# Nanobody mutations at a helix-and-loop site on ribosome-binding factor A

An arginine on a helix of *Porphyromonas* ribosome-binding factor A marked the target site, which adjoined a loop rich in basic residues. The binder was a nanobody, numbered here sequentially along its chain. All structures and changes in binding were computed, and none was measured.

Target: MCEKLIMKYKELKRLESELNRELGLLLAPPLTDLREIKSICHQVRTTDLQPFEEKEVCIAVVLRLYSPESLLATKRVKRGITRELSQALRINYSYTSNLTGEVRVRYQLIHPFLEKVDETALEILKDKAR

Starting nanobody: QVQLVESGGGLVQAGGSLRLSCAASGYLDGISWMGWFRQAPGKEREGVAAMSISNDEALYADSVKGRFTISRDKGKNTVYLQMDSLKPEDTATYYCAAIGGNSESGELDHWGQGTQVTVSS

Folding the sequences together gives this model.
């Protein structure tokens, strides 16, 4: 009885947190200034990335902020983003494009990865508002 | 053009097993992952398992880890989902998907028609 109520409370708090995070990202319009992509990837580097790799998190965060429909749905990545990511991460364009596919799969299947990406993206949006 | 045909769904008792197959035909250029998604009535579609077609890395949703195994037959462009220890919660329409890396002008994802899996208690 008591254990069941505690589990329900934890689930409610988890859902509330997810909703608050989604609303913050949903209400913000996509970023458009591609010159900021290098700075954003630098900010991702300064976070605790474990267990995820820098390239994965950077690509996912940039997609979440600039081209969310390509991460959340099946839409194309907006023009220029893959090239700027390639430059920011110092990897070639073809490899960057392949990593984008991996990132989209991880975001949809690996909940801790989704949480890390969304938290990081929201933190970046908050810093820009300052 | 990529076409995906799922098979192997059906009705099974809890604790039972099913094996889904997805045969891919057409040109797979730009496709980096193949996998399975599912959608129960009234719920959003969710990822189940996916496999990289370049290095066979497999990823699983937490809810199926240890019970489901994704594999593929490189010679036939076919991806399989072995589903063991099935639970009523696994009841859903299962869709095969071929997932592209990305192209600023290209097709991203291709989806099959779906196959029904029903797990009775």

That arginine, target Arg104, formed a salt bridge with binder Asp109, hydrogen-bonded to the Gly100 backbone and lay against Leu108, all in CDR3. Nearby, binder Trp33 and Ile99 rested on target Val105. Each variant was built on, and compared with, the best design up to that point, termed the working design. Mutations always refer to the binder.

## p.Ala50Leu

Predicted affinity was essentially unchanged by p.Ala50Leu in CDR2. Alanine had only grazed target Val105 and Leu109, whereas leucine packed against both, and binder Asn102 gained backbone hydrogen bonds. The hydrophobic patch evidently had room for leucine, but the closer fit brought no clear benefit, and alanine was retained.

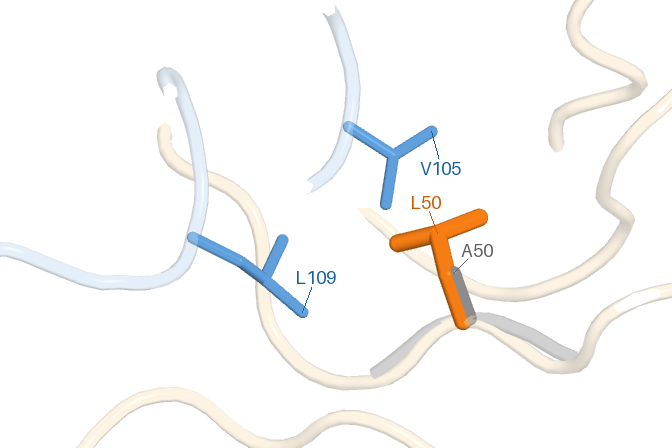
p.Ala50Leu beside target Val105 and Leu109, with the old side chain in gray, the new in orange and target residues in blue. Throughout, dashed lines are the polar contacts of just the one model drawn; the text goes by what most predictions agree on, which may be fewer bonds.

## p.Ala50Leu + p.Gly100Leu + p.Gly101Ile

With p.Ala50Leu + p.Gly100Leu + p.Gly101Ile, predicted affinity fell sharply, and no reliable pose emerged. Binder Gly100 had hydrogen-bonded to target Arg104, and binder Gly101 had skimmed the same helix. Since leucine at 50 was tolerated alone, crowding by one or both new CDR3 side chains was the likelier cause.

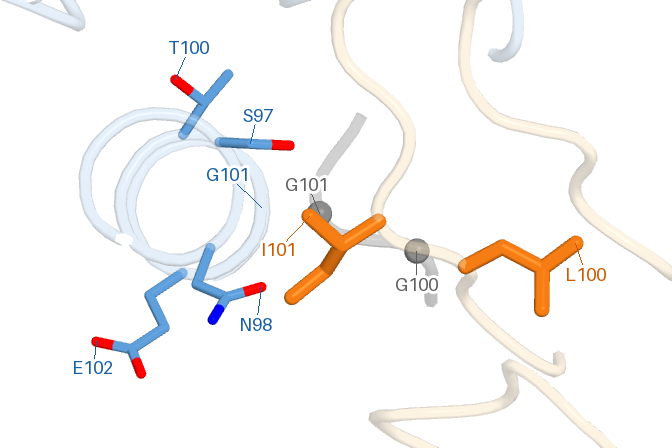
p.Gly100Leu and p.Gly101Ile near target Ser97, Thr100 and Gly101.

## p.Trp33Arg + p.Gly101Ser

The pair p.Trp33Arg + p.Gly101Ser was expected to reduce affinity. In CDR1, Trp33 had covered target Glu102 and Val105, a surface that a charged, flexible arginine might cover less well. The variant could not be placed confidently, however, and the effect of adding serine beside the target helix was not separable.

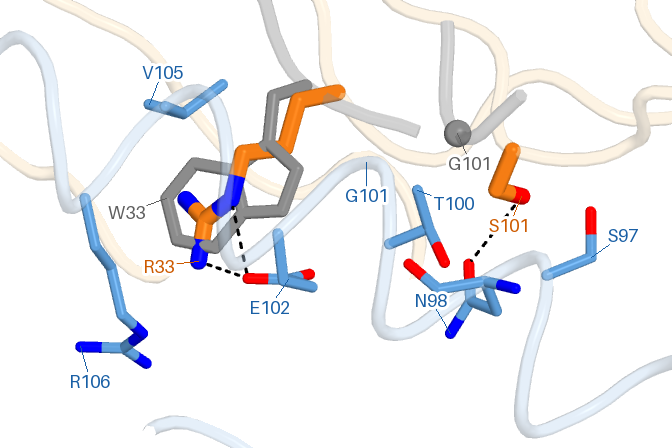
p.Trp33Arg and p.Gly101Ser with target Ser97, Glu102 and Val105.

## p.Gly100Ser

The modelled interaction was about as strong with p.Gly100Ser as without it. Serine lost the backbone hydrogen bond to target Arg104 and only brushed that residue and target Gly101. A small side chain thus seemed acceptable, and the bond dispensable, but glycine stayed.

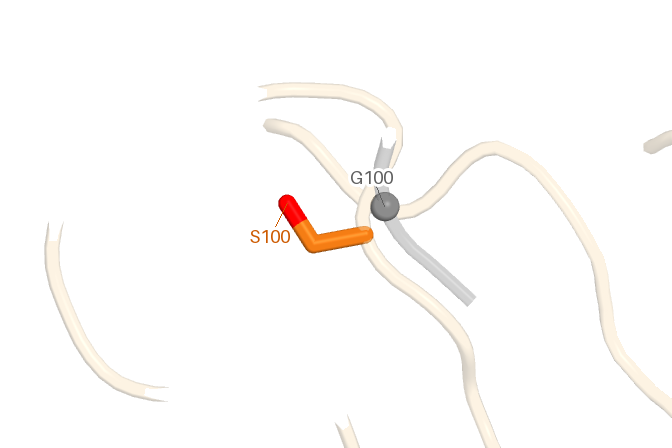
p.Gly100Ser, with no target residue near enough to be drawn.

## p.Ser32Glu + p.Ser105Tyr

Introducing p.Ser32Glu + p.Ser105Tyr left predicted affinity level. Position 32 in CDR1 remained only marginally in contact with target Asn98, and tyrosine at 105 in CDR3 lost the serine's faint contact with target Arg76. Both positions appeared peripheral, and neither mutation was kept.

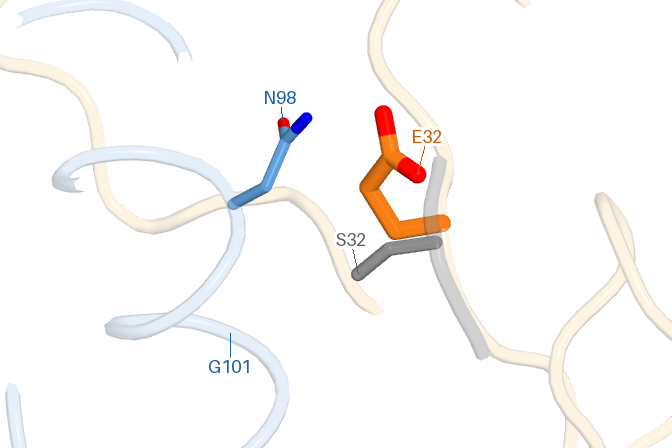
p.Ser32Glu near target Asn98 and Gly101.

## p.Leu108Tyr

The modelled interaction got weaker with p.Leu108Tyr. Leucine had nestled against target Lys75, Arg76 and Arg104, whose long side chains offer nonpolar stems, while tyrosine merely grazed target Thr74. The rigid ring probably fitted poorly among these basic residues.

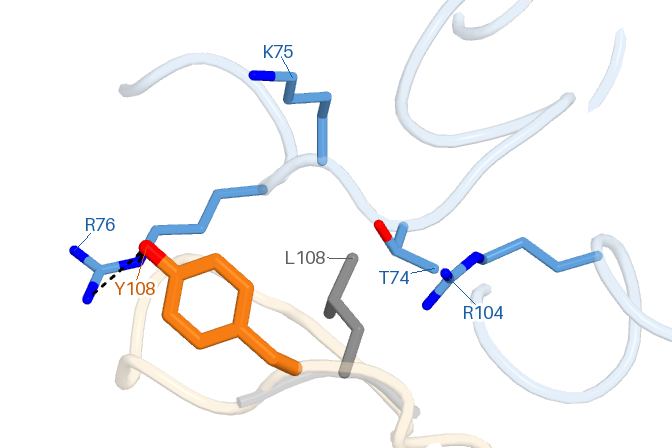
p.Leu108Tyr among target Thr74, Lys75, Arg76 and Arg104.

## p.Trp33Lys

On its own, p.Trp33Lys lowered predicted affinity and left the pose uncertain. Although lysine could in principle pair with target Glu102, it lacked the broad ring that had lain across that residue and target Val105. This suggested that packing mattered more than complementary charge at position 33.

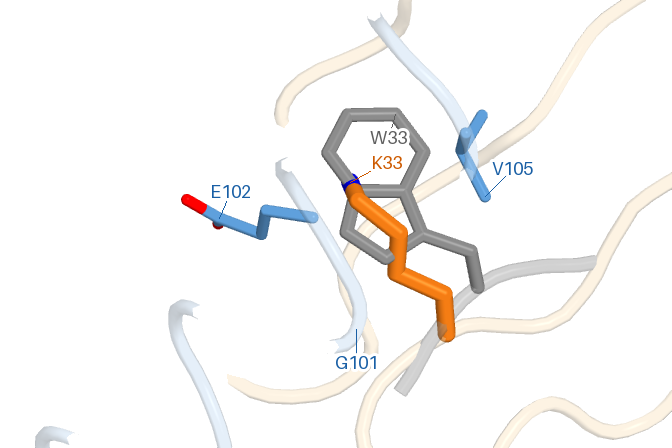
p.Trp33Lys facing target Gly101, Glu102 and Val105.

## p.Ser103Lys + p.Leu108Gln

Predicted affinity rose with p.Ser103Lys + p.Leu108Gln, and this variant became the working design. Glutamine kept leucine's packing on target Arg76 and Arg104, though not Lys75, and added a hydrogen bond to the target Val77 backbone. Position 103, previously in slight contact, now bonded to target Arg76 through its backbone, as did binder Gly106. A flexible, polar residue at 108 plausibly suited this loop, although neither mutation was tested alone.

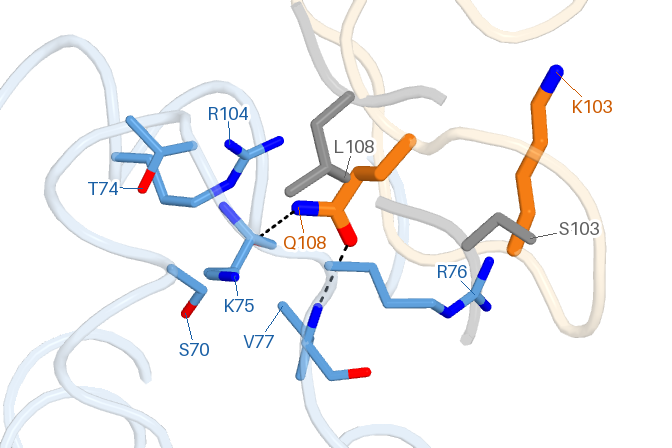
p.Ser103Lys and p.Leu108Gln with target Arg76, Val77 and Arg104.

## p.Glu104Asp

Shortening a CDR3 acid through p.Glu104Asp made little difference to predicted affinity. Glutamate had made scant contact, whereas aspartate formed a salt bridge with target Arg83, hydrogen-bonded to the target Gly80 backbone and engaged target Tyr93. Losses elsewhere, including the bond from binder Gly106 to target Arg76, may have offset these gains. The mutation was not adopted here.

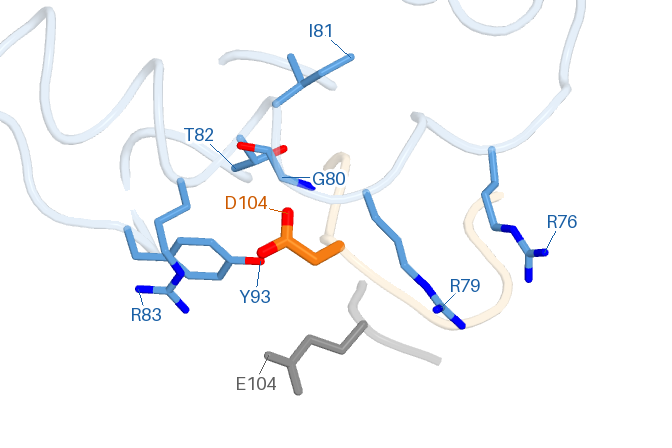
p.Glu104Asp near target Gly80, Arg83 and Tyr93.

## p.Trp33Tyr + p.Gly100Arg + p.Asp109Arg

The combination p.Trp33Tyr + p.Gly100Arg + p.Asp109Arg was expected to reduce affinity greatly, and it gave no dependable pose. It shrank the ring over target Val105 and replaced two partners of target Arg104, including the salt-bridging aspartate, with arginines. Charge repulsion was a plausible cause, but the individual effects were unresolved.

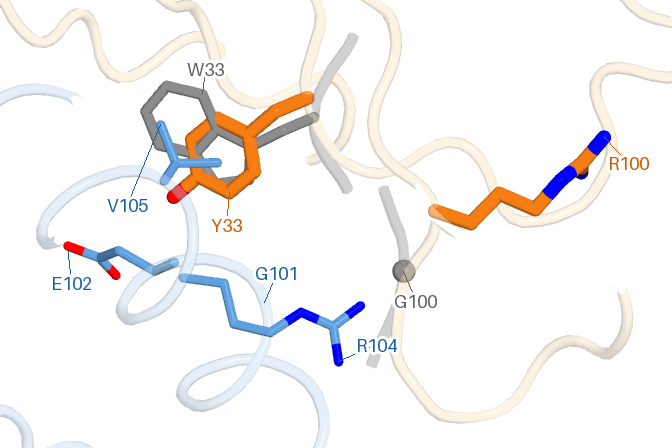
p.Trp33Tyr and p.Gly100Arg with target Glu102, Arg104 and Val105.

## p.Asn102Gly

The modelled interaction got stronger with p.Asn102Gly, which was carried into the working design. Asparagine had packed on target Val77 and Thr82 and hydrogen-bonded to the latter. Glycine instead bonded through its backbone to target Thr82 and Ser97. Binder Lys103 also reached target Ser97, and binder Glu104 engaged target Arg79 and Gly80. Removing the side chain probably let CDR3 settle more favorably, outweighing the contacts that binder Leu59 lost with target Leu109 and Ile110.

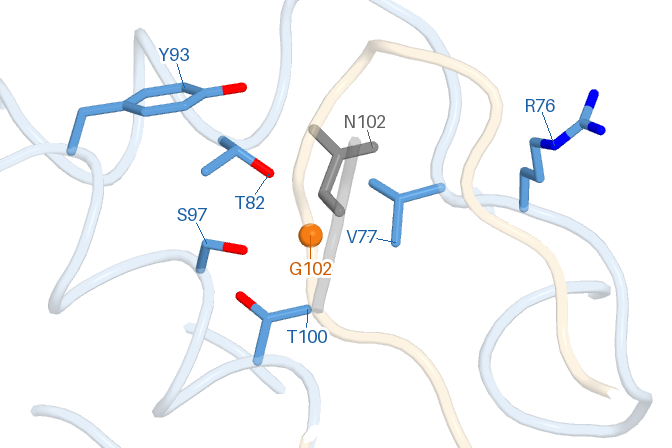
p.Asn102Gly among target Val77, Thr82, Ser97 and Thr100.

## p.Glu57Arg + p.Lys103Ser

No clear change in predicted affinity followed p.Glu57Arg + p.Lys103Ser, and the working design stood. In CDR2, Glu57 had paired with target Arg106 while lying near the like-charged target Glu102. Arginine reversed this arrangement, apparently trading one attraction and repulsion for another. Serine at 103 preserved the bond to target Ser97, as befits a backbone contact.

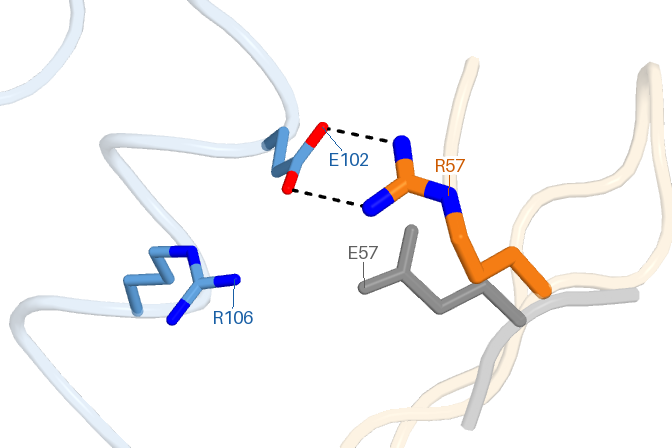
p.Glu57Arg beside target Glu102 and Arg106.

## p.Glu57Lys + p.Glu104Asp + p.Ser105Asp

Together, p.Glu57Lys + p.Glu104Asp + p.Ser105Asp were expected to enhance affinity, and all three entered the working design. Like arginine, Lys57 formed a salt bridge with target Glu102 while lying close to target Arg106, but it also packed against the glutamate. Asp104 retained the contacts with target Arg79, Gly80 and Tyr93. Asp105 made no stable contact, though its charge may have complemented the basic loop from a distance. The gain could not be assigned to any one mutation.

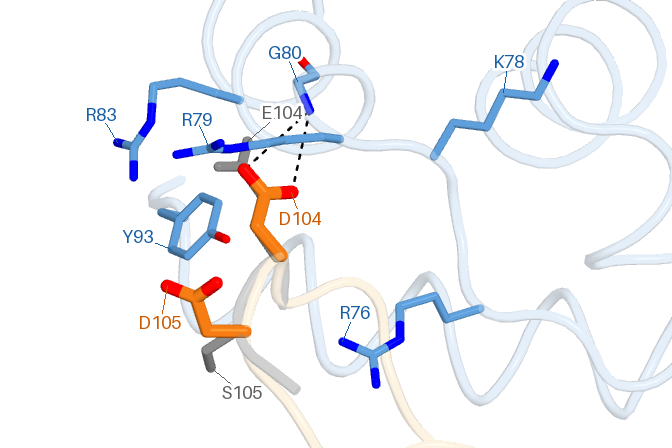
p.Glu104Asp and p.Ser105Asp near target Arg76, Arg79, Gly80 and Tyr93.

## p.Gly100Asn + p.Gly102Ala + p.Asp109Ser

Predicted affinity dropped steeply with p.Gly100Asn + p.Gly102Ala + p.Asp109Ser. Asn100 and Ala102 preserved the glycines' backbone bonds, and alanine added packing on target Val77 and Thr100. Ser109, however, gave up the salt bridge with target Arg104 and contacted target Ala73 instead. Binder Lys103 also lost target Ser97, and binder Asp104 lost target Arg79 and Gly80. Both the missing charge and a disturbed CDR3 could have contributed.

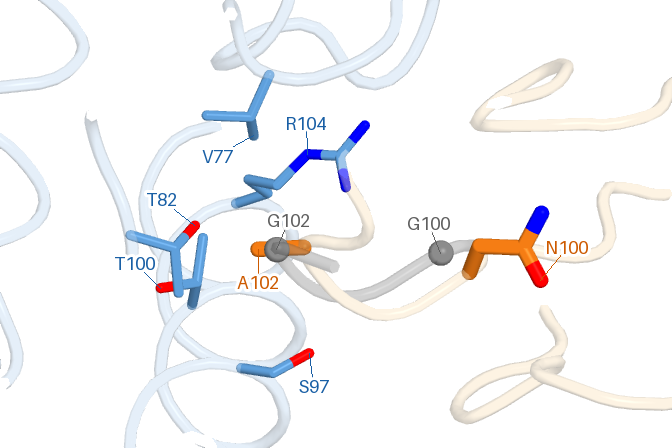
p.Gly100Asn and p.Gly102Ala with target Val77, Thr82, Ser97 and Arg104.

## p.Ile99Val + p.Lys103Pro

The variant p.Ile99Val + p.Lys103Pro weakened the modelled interaction. Valine still packed on target Val105. Proline met target Val77 but lost the backbone bond to target Ser97, while its neighbors lost bonds to target Gly80, Thr82 and Ser97. Proline, which lacks an amide hydrogen and constrains the chain, was the likelier cause, although it was not isolated.

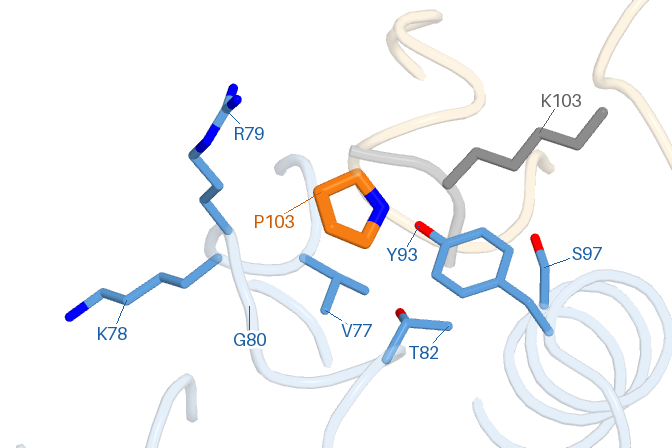
p.Lys103Pro near target Val77, Gly80, Thr82 and Ser97.

## p.Gly101Tyr + p.Asp104Asn + p.Asp109Ser

A large fall in predicted affinity accompanied p.Gly101Tyr + p.Asp104Asn + p.Asp109Ser, and the nanobody shifted position. Tyrosine pressed against target Gly101, where the binder's glycine had only skimmed the helix. Asn104 lost the contacts with target Arg79, Gly80 and Tyr93, and Ser109 lost the salt bridge with target Arg104. Binder Phe37, Ile99 and Gly100 also lost their partners, and new contacts elsewhere did not compensate. Added bulk and the removal of two acids may both have displaced the binder.

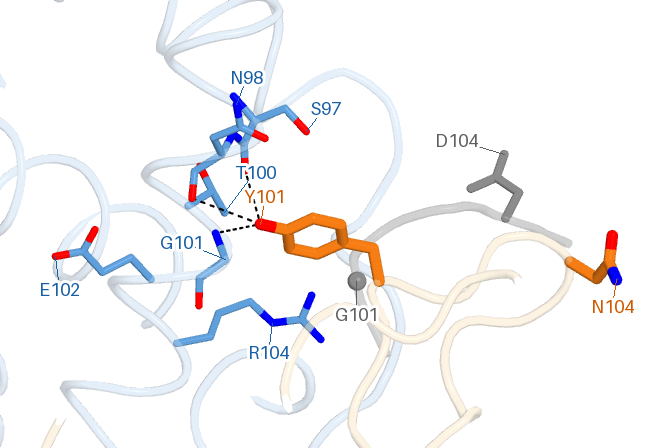
p.Gly101Tyr and p.Asp104Asn with target Ser97, Gly101 and Arg104, the earlier binder overlaid on the new pose.

## p.Leu59Val + p.Lys103Leu + p.Asp104Ile

The modelled interaction got much weaker with p.Leu59Val + p.Lys103Leu + p.Asp104Ile. Position 59 in CDR2 exchanged target Arg106 for the hydrophobic Val105, Leu109 and Ile110, and Leu103 packed on target Tyr93 and Ser97. Ile104, by contrast, held none of aspartate's contacts, and binder Gln108 lost its packing on target Arg76. The extra nonpolar contact apparently could not replace polar anchoring at the target loop, though the mutations were not separated.

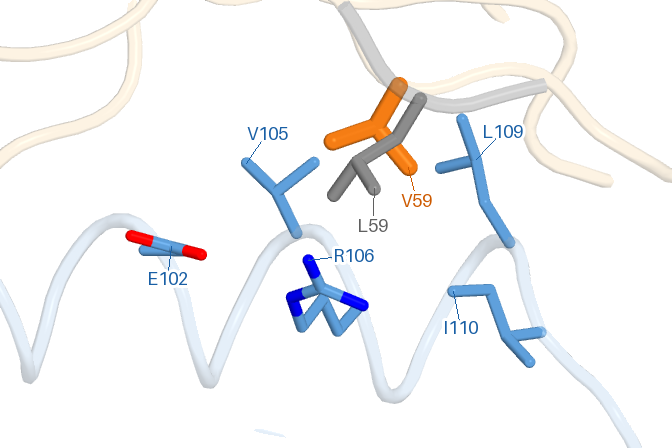
p.Leu59Val beside target Val105, Arg106, Leu109 and Ile110.

## The resulting design

The best design carried p.Glu57Lys + p.Asn102Gly + p.Ser103Lys + p.Glu104Asp + p.Ser105Asp + p.Leu108Gln. Its predicted affinity was far above that of the starting nanobody, and its interface was modelled with confidence.

Final nanobody: QVQLVESGGGLVQAGGSLRLSCAASGYLDGISWMGWFRQAPGKEREGVAAMSISNDKALYADSVKGRFTISRDKGKNTVYLQMDSLKPEDTATYYCAAIGGGKDDGEQDHWGQGTQVTVSS

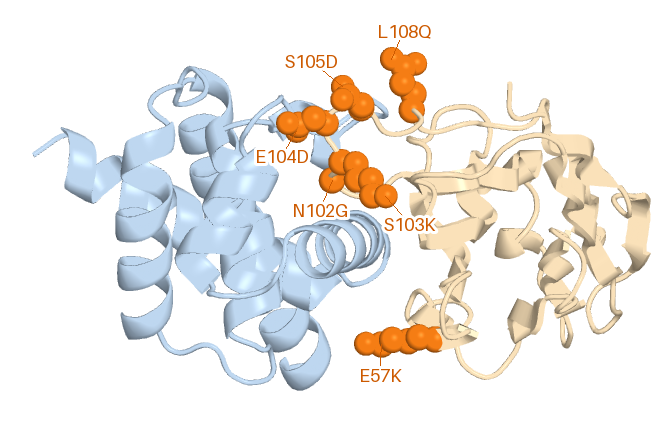
The whole final complex, with the target in pale blue, the binder in pale orange and side chains that differ from the start as orange spheres.

## What the predictions favored

Along the target helix, the predictions favored tryptophan at binder position 33 over target Glu102 and Val105, supported by the nonpolar Ile99, Leu59 and framework Phe37. Lysine at 57 paired with target Glu102, although a positive charge there did not guarantee a gain. Aspartate at 109 supplied the salt bridge to target Arg104, and every variant lacking it fared far worse, always alongside other mutations.

In CDR3, the models preferred small residues at 100 and 101, glycine at 102 and a non-proline residue at 103, consistent with a backbone that hydrogen-bonded directly to target Thr82, Ser97 and Arg104. Against the basic target loop, they favored an acid at 104 and a flexible side chain such as glutamine at 108.

The changes to avoid, by these predictions, were a basic residue at 33, tyrosine at 108 and, on the evidence of combined mutations, bulk at 100 or 101, proline at 103 and loss of the acids at 104 or 109. Extra hydrophobic contact with target Val105 and Leu109 did not by itself raise predicted affinity.